Recognition of a helical immunity protein by a nanobody

The site on this Immunity protein 30 domain-containing protein from Eubacteriales posed a problem of mixed chemistry. Its helices displayed carboxylates, which are costly to strip of water, close beside tyrosines and aliphatic side chains, which tend to favor burial. A binder had to accommodate both on one surface.

Target sequence: MTNFKELKNKIKHGDFQFVYDELKKSDFEYTLENIEKEFSSVDNRDMFCYLLYVVSNENTPKHTILLCDYLMYSGTFFYNRETVIKYLLDNCLVKSGNDITLIEWILSMYEYNPDSPYNEKEIANFNCIYDSLK

Starting nanobody sequence: QVQLQESGGGLVQAGGSLRLSCAASRSISIFSALNWYRQPPGMQRELVATINRRDETDYADSVKGRFTISRDRARNTVYLQMNSLKPEDTGVYYCNAELKPIFAPEALNYWGQGTQVTVSS

A model of the two together, with the target as the first chain:
Amino acid sequence: MTNFKELKNKIKHGDFQFVYDELKKSDFEYTLENIEKEFSSVDNRDMFCYLLYVVSNENTPKHTILLCDYLMYSGTFFYNRETVIKYLLDNCLVKSGNDITLIEWILSMYEYNPDSPYNEKEIANFNCIYDSLK
Amino acid sequence: QVQLQESGGGLVQAGGSLRLSCAASRSISIFSALNWYRQPPGMQRELVATINRRDETDYADSVKGRFTISRDRARNTVYLQMNSLKPEDTGVYYCNAELKPIFAPEALNYWGQGTQVTVSS
């Protein structure tokens, strides 16, 4: 059973590998559903460093989504985040061969927030790719 | 933008069954939750069934065991199978999709126009 209190304490003290290994044991969707709720009290700087560590350790669509979602939607305003988010997403799309989960998140981000790093033409292209994959 | 369109409502005898469909204009996989609500005559809209990203479902006590929510990701459609219908199930049924990024403070909600279900005694 995941002990989120212990994981939060580990993040606070920079033991990111421990947290990464523990969350890796869970279904990623379980992690997504609980991470905001359970880690809301974590200092934003610690949380950002942890998420950066995760992406650096394993550059998968799901981990990239986690960092990009945090940069975009956490309560902390990250200036110029759109540039970094676009860079991370574009690289991950190439490496993953247009992973469907990544494209779904990009489309959801555009639908949720009009300040998307992608323009209408790029989104239209993602929709075309998505339709071809499903 | 996201559009939801319900269908499958109608008039049915008590004890009968109906299957409601909700077609989405976008992939239903982008939503954090998909829901069915109903509004009985002269009453407030109430949650009937929900399905999350993991296909975990939950139901209002009044419909548990009689209603089943499901989805078809390939067809971008959400269903509500309604069995053993009662006159108290009468109302307008609404499809609802929640969009909540992982770290966003609030969800956005998208609603269909509703479909009428009438259960006669």

Residues are numbered sequentially along each chain, without an antibody numbering scheme. All structures and binding effects here were model predictions, and experiments might show otherwise. Each round made one or more changes to the baseline, the best design up to that point.

Round 1 combined Pro101Arg + Phe103Gly in CDR3. Pro101 had rested against the target's Tyr73 and Tyr112, while Phe103 lay among its Ile35, Glu36, Met47, Leu66, Asp69, Tyr70, Tyr73 and Ser74, with a backbone hydrogen bond to Asp69. In the presence of these changes, predicted binding was greatly diminished. No reliable pose emerged. Removing the phenyl ring probably left a cavity, although the arginine may also have contributed.

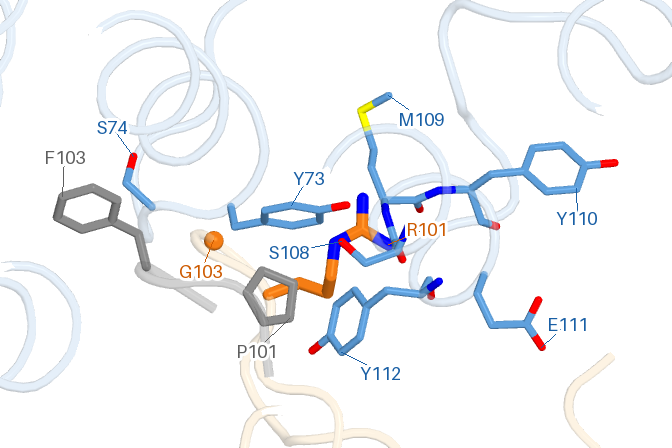
Pro101Arg + Phe103Gly laid onto the earlier pose near target Tyr73, Ser74 and Tyr112, with old side chains gray, new ones orange and target residues blue. In every panel, a dashed line is a polar contact in that particular model; a bond that most other predictions lack is treated as absent in the text.

Round 2 paired Asn52Ser + Pro101Phe. Asn52, in CDR2, had only grazed the target's Glu33, and Pro101 had met its Tyr73 and Tyr112. When the pair was modeled, the complex was destabilized. The binder's placement became uncertain. An aromatic ring may have been a poor substitute for compact, rigid proline, but the two effects could not be separated.

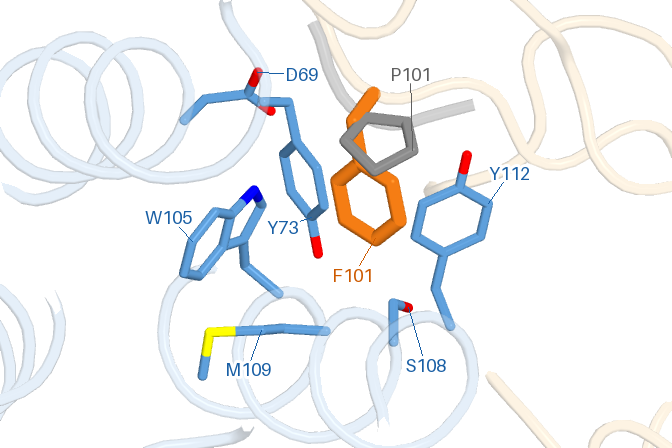
Pro101Phe near target Tyr73, Trp105 and Tyr112.

Round 3 introduced Leu99Lys in CDR3, where leucine had packed against the target's Ser108, Glu111 and Tyr112. Once lysine was introduced, the nanobody became a weaker binder in the prediction. It had no dependable pose. Despite the nearby glutamate, this position seemed to need nonpolar packing more than a complementary charge.

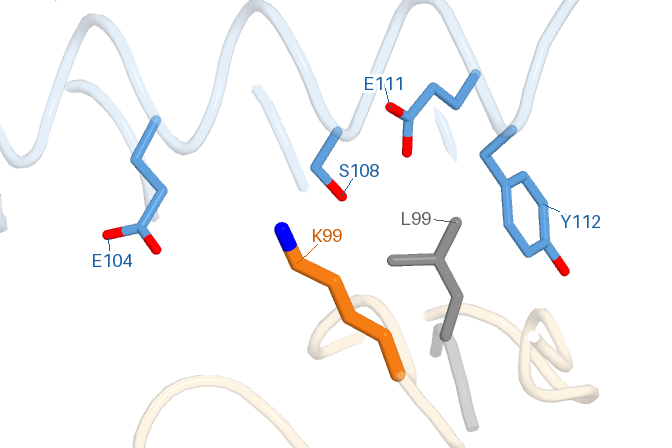
Leu99Lys near target Ser108, Glu111 and Tyr112.

Round 4 made Arg54Gln in CDR2. The arginine had formed a salt bridge with the target's Asp27 and leaned on Glu29 and Tyr30. Against the target, the glutamine form was predicted to perform far worse than the baseline. Its orientation was unresolved. Glutamine presumably surrendered the ion pair without supplying a broad packing surface in exchange.

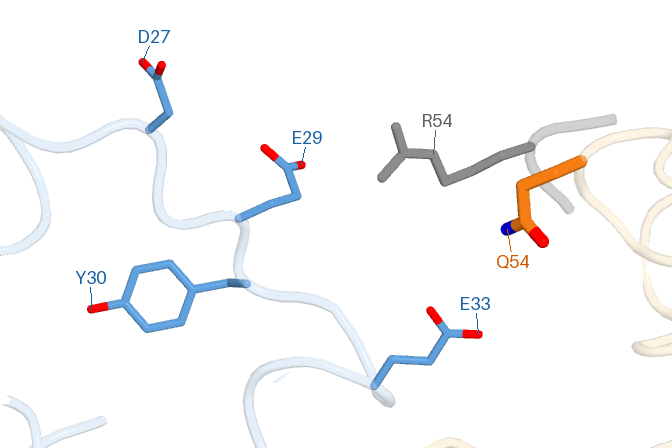
Arg54Gln near target Asp27, Glu29, Tyr30 and Glu33.

Round 5 joined Lys100Thr + Phe103Trp in CDR3. Lys100 had barely reached the target's Glu36, whereas Phe103 had filled the pocket around its Leu66, Tyr70 and Tyr73. With this pair, the binder was computed to hold the target much more loosely. No convincing arrangement was found. The indole may have been too large, though losing a positive charge on this acidic surface could also have mattered.

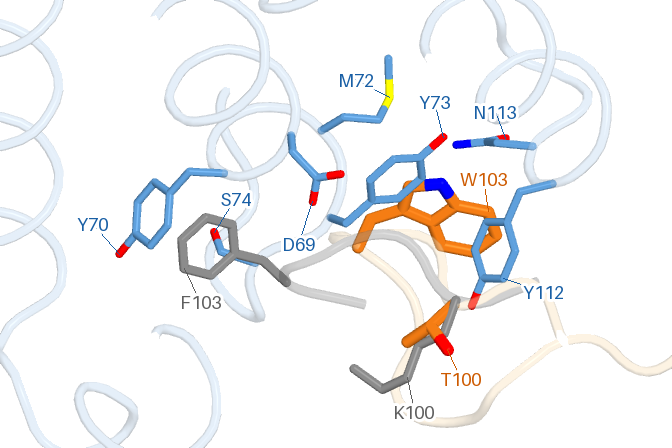
Lys100Thr + Phe103Trp laid onto the earlier pose near target Asp69, Tyr70 and Tyr73.

Round 6 tested Pro101Val alone, replacing the ring that lay against the target's Tyr73 and Tyr112. The change rendered the binder far less potent in predicted binding. Its contacts could not be assigned with confidence. Since valine is also small and nonpolar, proline's particular shape or its restraint of the backbone was probably what the loop needed.

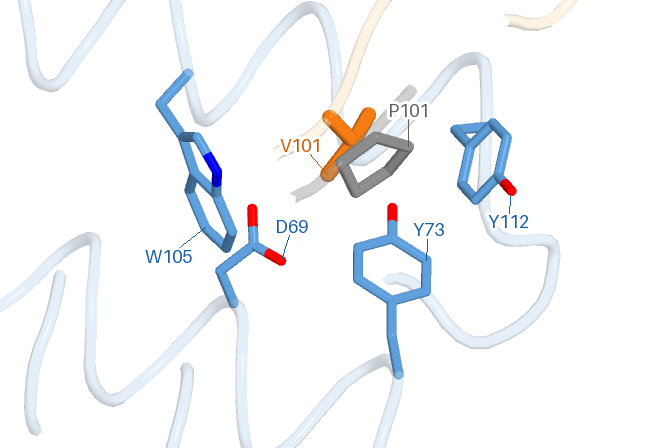
Pro101Val near target Tyr73, Trp105 and Tyr112.

Round 7 tested Phe103Leu alone, in the pocket lined by the target's Met47, Leu66, Tyr70 and Tyr73. In the presence of leucine, modeled binding appeared sharply diminished. The complex lacked a well-defined pose. Hydrophobicity was apparently insufficient, as a shorter, branched side chain could not reproduce the flat face of a phenyl ring.

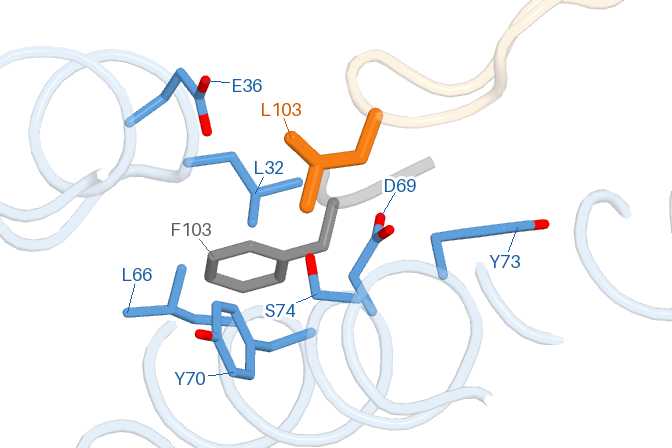
Phe103Leu near target Leu66, Asp69, Tyr70 and Tyr73.

Round 8 combined Leu108Tyr + Tyr110Phe in CDR3. Leu108 had packed against the target's Tyr112, and Tyr110 had brushed its Glu111. When these changes were modeled, the complex was destabilized. No trustworthy geometry resulted. Extra bulk at binder position 108 was a possible cause, as was the hydroxyl lost at 110.

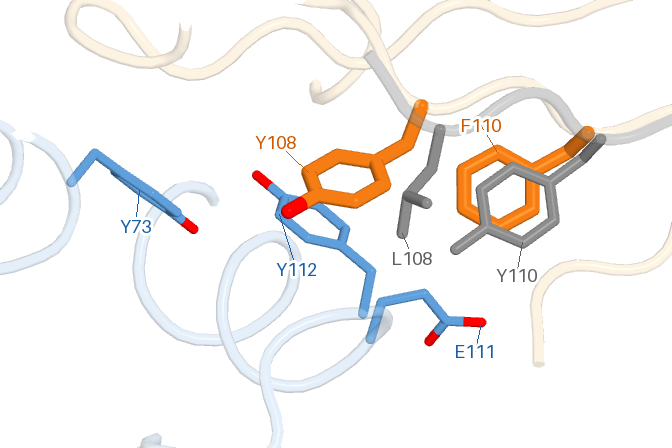
Leu108Tyr + Tyr110Phe near target Tyr73, Glu111 and Tyr112.

Round 9 brought together Ser29Tyr + Glu56Ser. Ser29, in CDR1, had hydrogen-bonded to the target's Glu104, while Glu56, in CDR2, sat near the like charge of its Glu33. Once both were introduced, the nanobody became a tighter predicted binder and the new baseline. Tyr29 packed against Glu104, and Ser56 made no persistent contact. The binder's framework Arg73 gained a salt bridge to Glu104 and packing against target Ile100 and Lys134, while its Arg54 left target Tyr30. Relieved repulsion and added packing were both plausible causes.

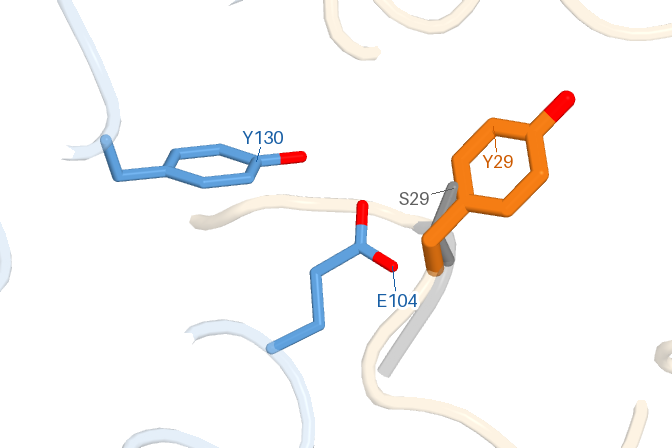
Ser29Tyr near target Glu104 and Tyr130.

Round 10 paired Ser27Leu + Leu99Ser. Ser27, in CDR1, had touched and hydrogen-bonded to the target's Tyr130, and Leu99 had covered its Ser108, Glu111 and Tyr112. This form was predicted to perform far worse than the baseline. It could not be placed reliably. The exchange removed a hydroxyl from a polar contact and a hydrocarbon side chain from a packed one, and either could have been costly.

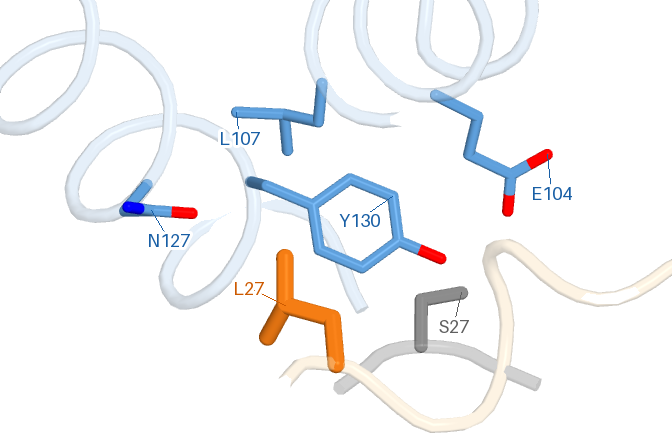
Ser27Leu near target Glu104, Leu107 and Tyr130.

Round 11 made Arg54Trp. In this baseline, the arginine formed salt bridges with the target's Asp27 and Glu33 and lay against Glu29. With tryptophan, the binder was computed to hold the target more tightly, and the change was kept. The indole packed against target Phe28, Glu29, Leu32 and Lys62, and binder Asn52 gained a hydrogen bond to Glu29. Elsewhere, binder Val2 lost its backbone hydrogen bond to target Glu111, and binder Ile30 left target Glu104. Broad packing apparently more than repaid the lost ion pairs, as glutamine had been unable to do.

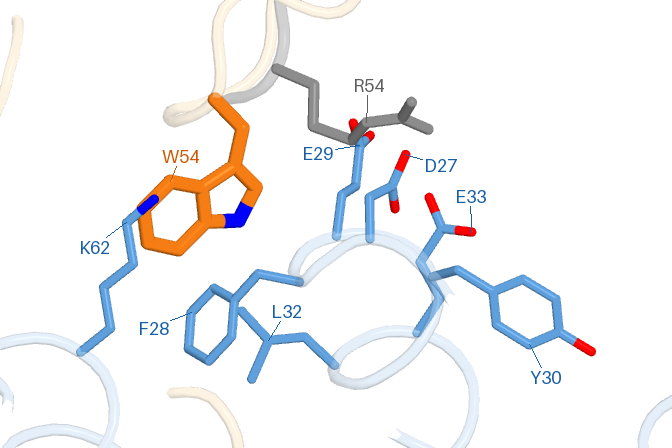
Arg54Trp near target Phe28, Glu29, Leu32 and Lys62.

Round 12 tried Phe103Met, where the ring had remained among the target's Leu66, Tyr70, Tyr73 and their neighbors. Methionine rendered the binder much less potent in predicted binding. No credible pose remained. A flexible thioether probably could not fill the space as a rigid aromatic ring did.

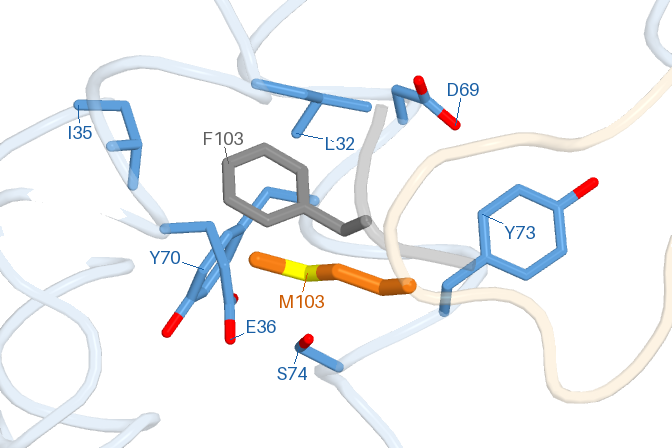
Phe103Met near target Ile35, Asp69, Tyr70 and Tyr73.

Round 13 combined Asn52Thr + Asp55Gly in CDR2. Asn52 had hydrogen-bonded to the target's Glu29, and Asp55 had no lasting partner. In their presence, predicted binding was enhanced, and both changes entered the baseline. Thr52 kept the hydrogen bond and added packing against Glu29, which Gly55 just reached, and binder Phe103 regained contact with target Met47. Threonine's methyl group, the removal of a negative charge or glycine's backbone freedom could each have helped.

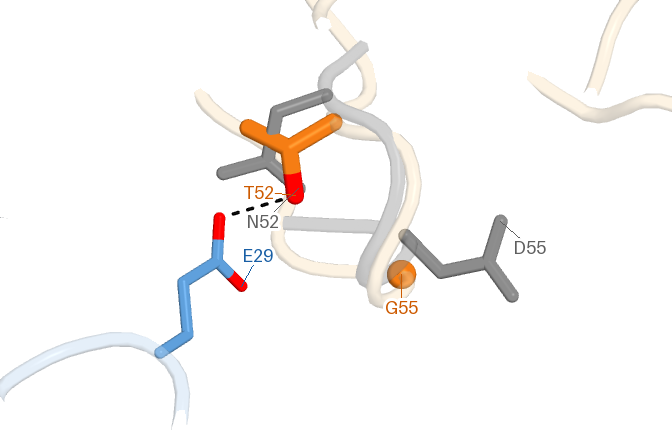
Asn52Thr + Asp55Gly near target Glu29.

Round 14 joined Gly55Pro + Leu108Phe. Gly55 had skimmed the target's Glu29, and Leu108 had rested on its Tyr112. When the pair was modeled, the complex was strongly destabilized. Phe108 still met Tyr112, Pro55 had no steady partner, and binder Phe103 lost target Met47. These small shifts did not explain so large an effect, though proline might have strained CDR2.

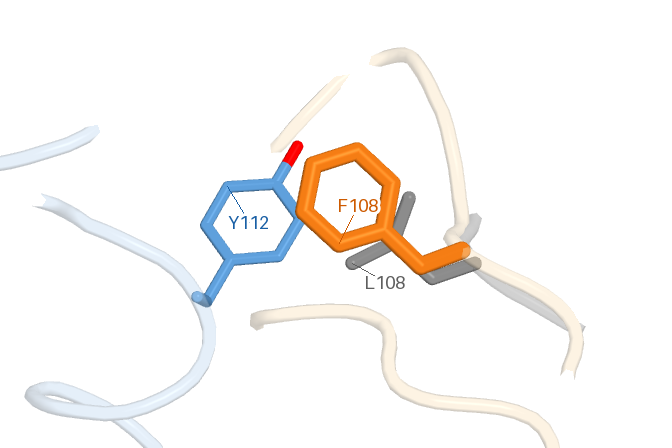
Leu108Phe beside target Tyr112.

Round 15 made Phe103Asn, replacing the ring surrounded by the target's Ile35, Met47, Leu66, Tyr70 and Tyr73. Once asparagine was introduced, the nanobody was expected to be a far weaker binder. Its position on the target was indeterminate. A small amide would probably have underfilled the pocket while paying to shed its water.

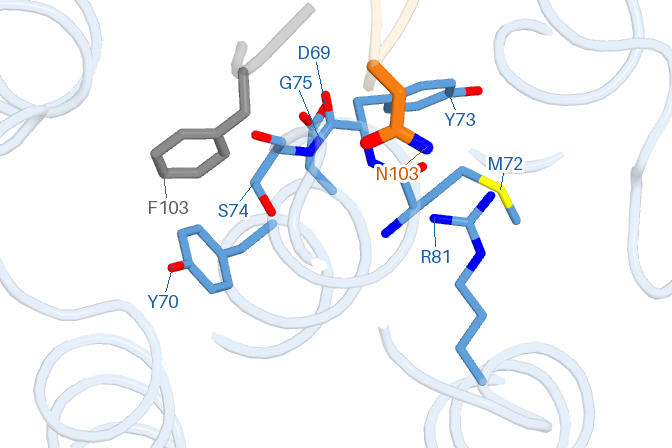
Phe103Asn laid onto the earlier pose near target Asp69, Tyr70, Tyr73 and Ser74.

Round 16 paired Ile28Val + Glu106Asp. Ile28, in CDR1, had made no steady contact, while Glu106, in CDR3, had hydrogen-bonded through its backbone to the target's Tyr112. This form was predicted to perform better than the baseline and replaced it. Val28 likewise had no regular partner, and Asp106 preserved the backbone bond. Binder Ile30 regained target Glu104 and left target Leu107. The contacts offered no clear explanation for the gain.

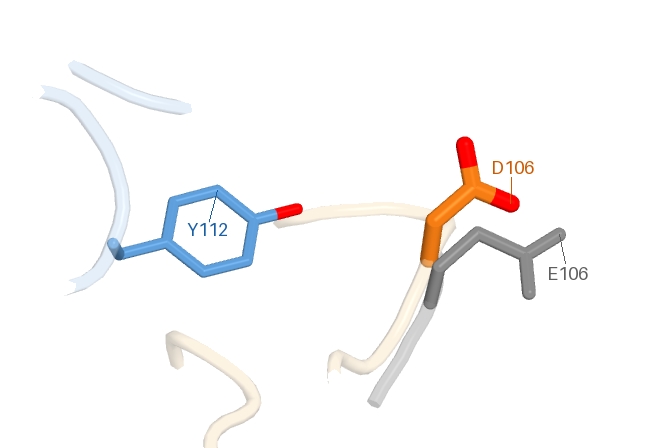
Glu106Asp beside target Tyr112.

Round 17 combined Pro101Gln + Phe103Tyr. Proline had lain against the target's Tyr73 and Tyr112, and phenylalanine in the pocket beside its Asp69 and Tyr70. With both replaced, the binder was computed to hold the target far more loosely. No pose could be trusted. Losing proline might have sufficed, so the cost of tyrosine's added hydroxyl remained unknown.

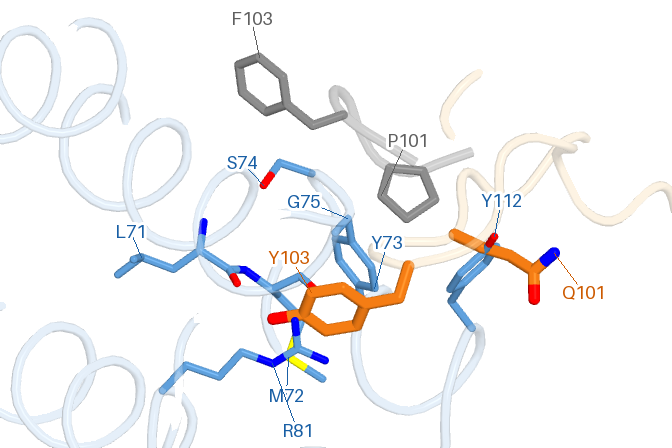
Pro101Gln + Phe103Tyr laid onto the earlier pose near target Tyr73, Ser74 and Tyr112.

Round 18 paired Ser56Arg + Leu99Gly. Ser56 had lightly touched the target's Glu29, and Leu99 had packed against its Ser108, Glu111 and Tyr112. The pair rendered the binder far less potent in predicted binding. Arg56 packed against Glu29 and formed a salt bridge with target Glu33, and binder Lys100 formed another with target Glu36. However, Gly99 held no steady contact, and binder Val2, Ile30 and Arg53 lost contacts with target Glu111, Glu104 and Ser108, respectively. The new ion pairs seemingly could not offset the lost packing.

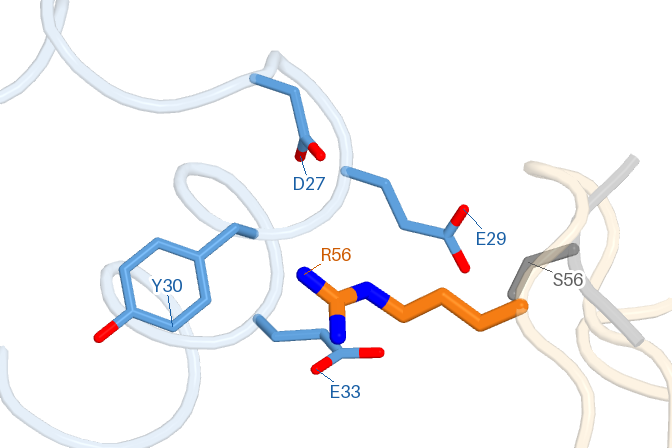
Ser56Arg near target Asp27, Glu29 and Glu33.

The best design was the baseline from round 16, carrying Ile28Val + Ser29Tyr + Asn52Thr + Arg54Trp + Asp55Gly + Glu56Ser + Glu106Asp. It was predicted to bind far better than the start, with a confidently modeled interface.

Final nanobody sequence: QVQLQESGGGLVQAGGSLRLSCAASRSVYIFSALNWYRQPPGMQRELVATITRWGSTDYADSVKGRFTISRDRARNTVYLQMNSLKPEDTGVYYCNAELKPIFAPDALNYWGQGTQVTVSS

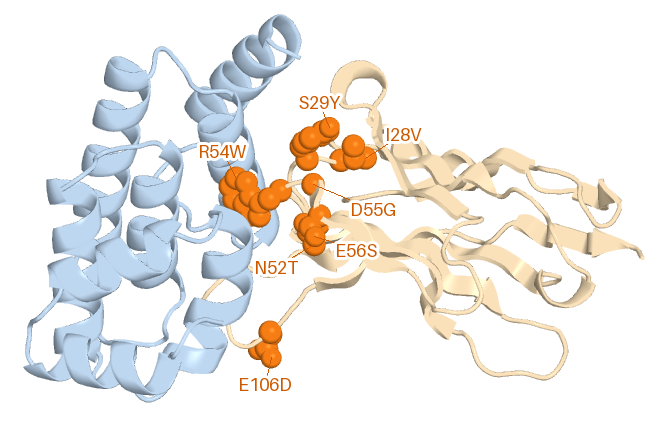
The whole final complex, with the target pale blue, the binder pale orange and side chains that differ from the start as orange spheres.

For this target, the predictions favored a closely fitted, nonpolar CDR3. Binder position 103 called for phenylalanine in the pocket beside target Asp69, Tyr70 and Tyr73, position 101 for proline against Tyr73 and Tyr112, and position 99 for leucine against Ser108, Glu111 and Tyr112. Every variant that altered one of these fared worse. The binder's Ile102 and Leu108 extended this packing, and its backbone at 102, 103 and 106 bonded to target Asp69 and Tyr112.

Around that core, the predictions favored tryptophan at binder position 54, against target Phe28 and Leu32. On the evidence of paired changes only, they also favored tyrosine at 29, threonine at 52 and small neutral residues in place of the acids at 55 and 56. The binder's Arg26 and Arg73 paired with target Glu111 and Glu104, and its Ser27 bonded to target Tyr130. The computed results argued against glutamine at 54, against aliphatic or polar substitutes for Phe103, and against trading close nonpolar packing for charge simply because the target was acidic.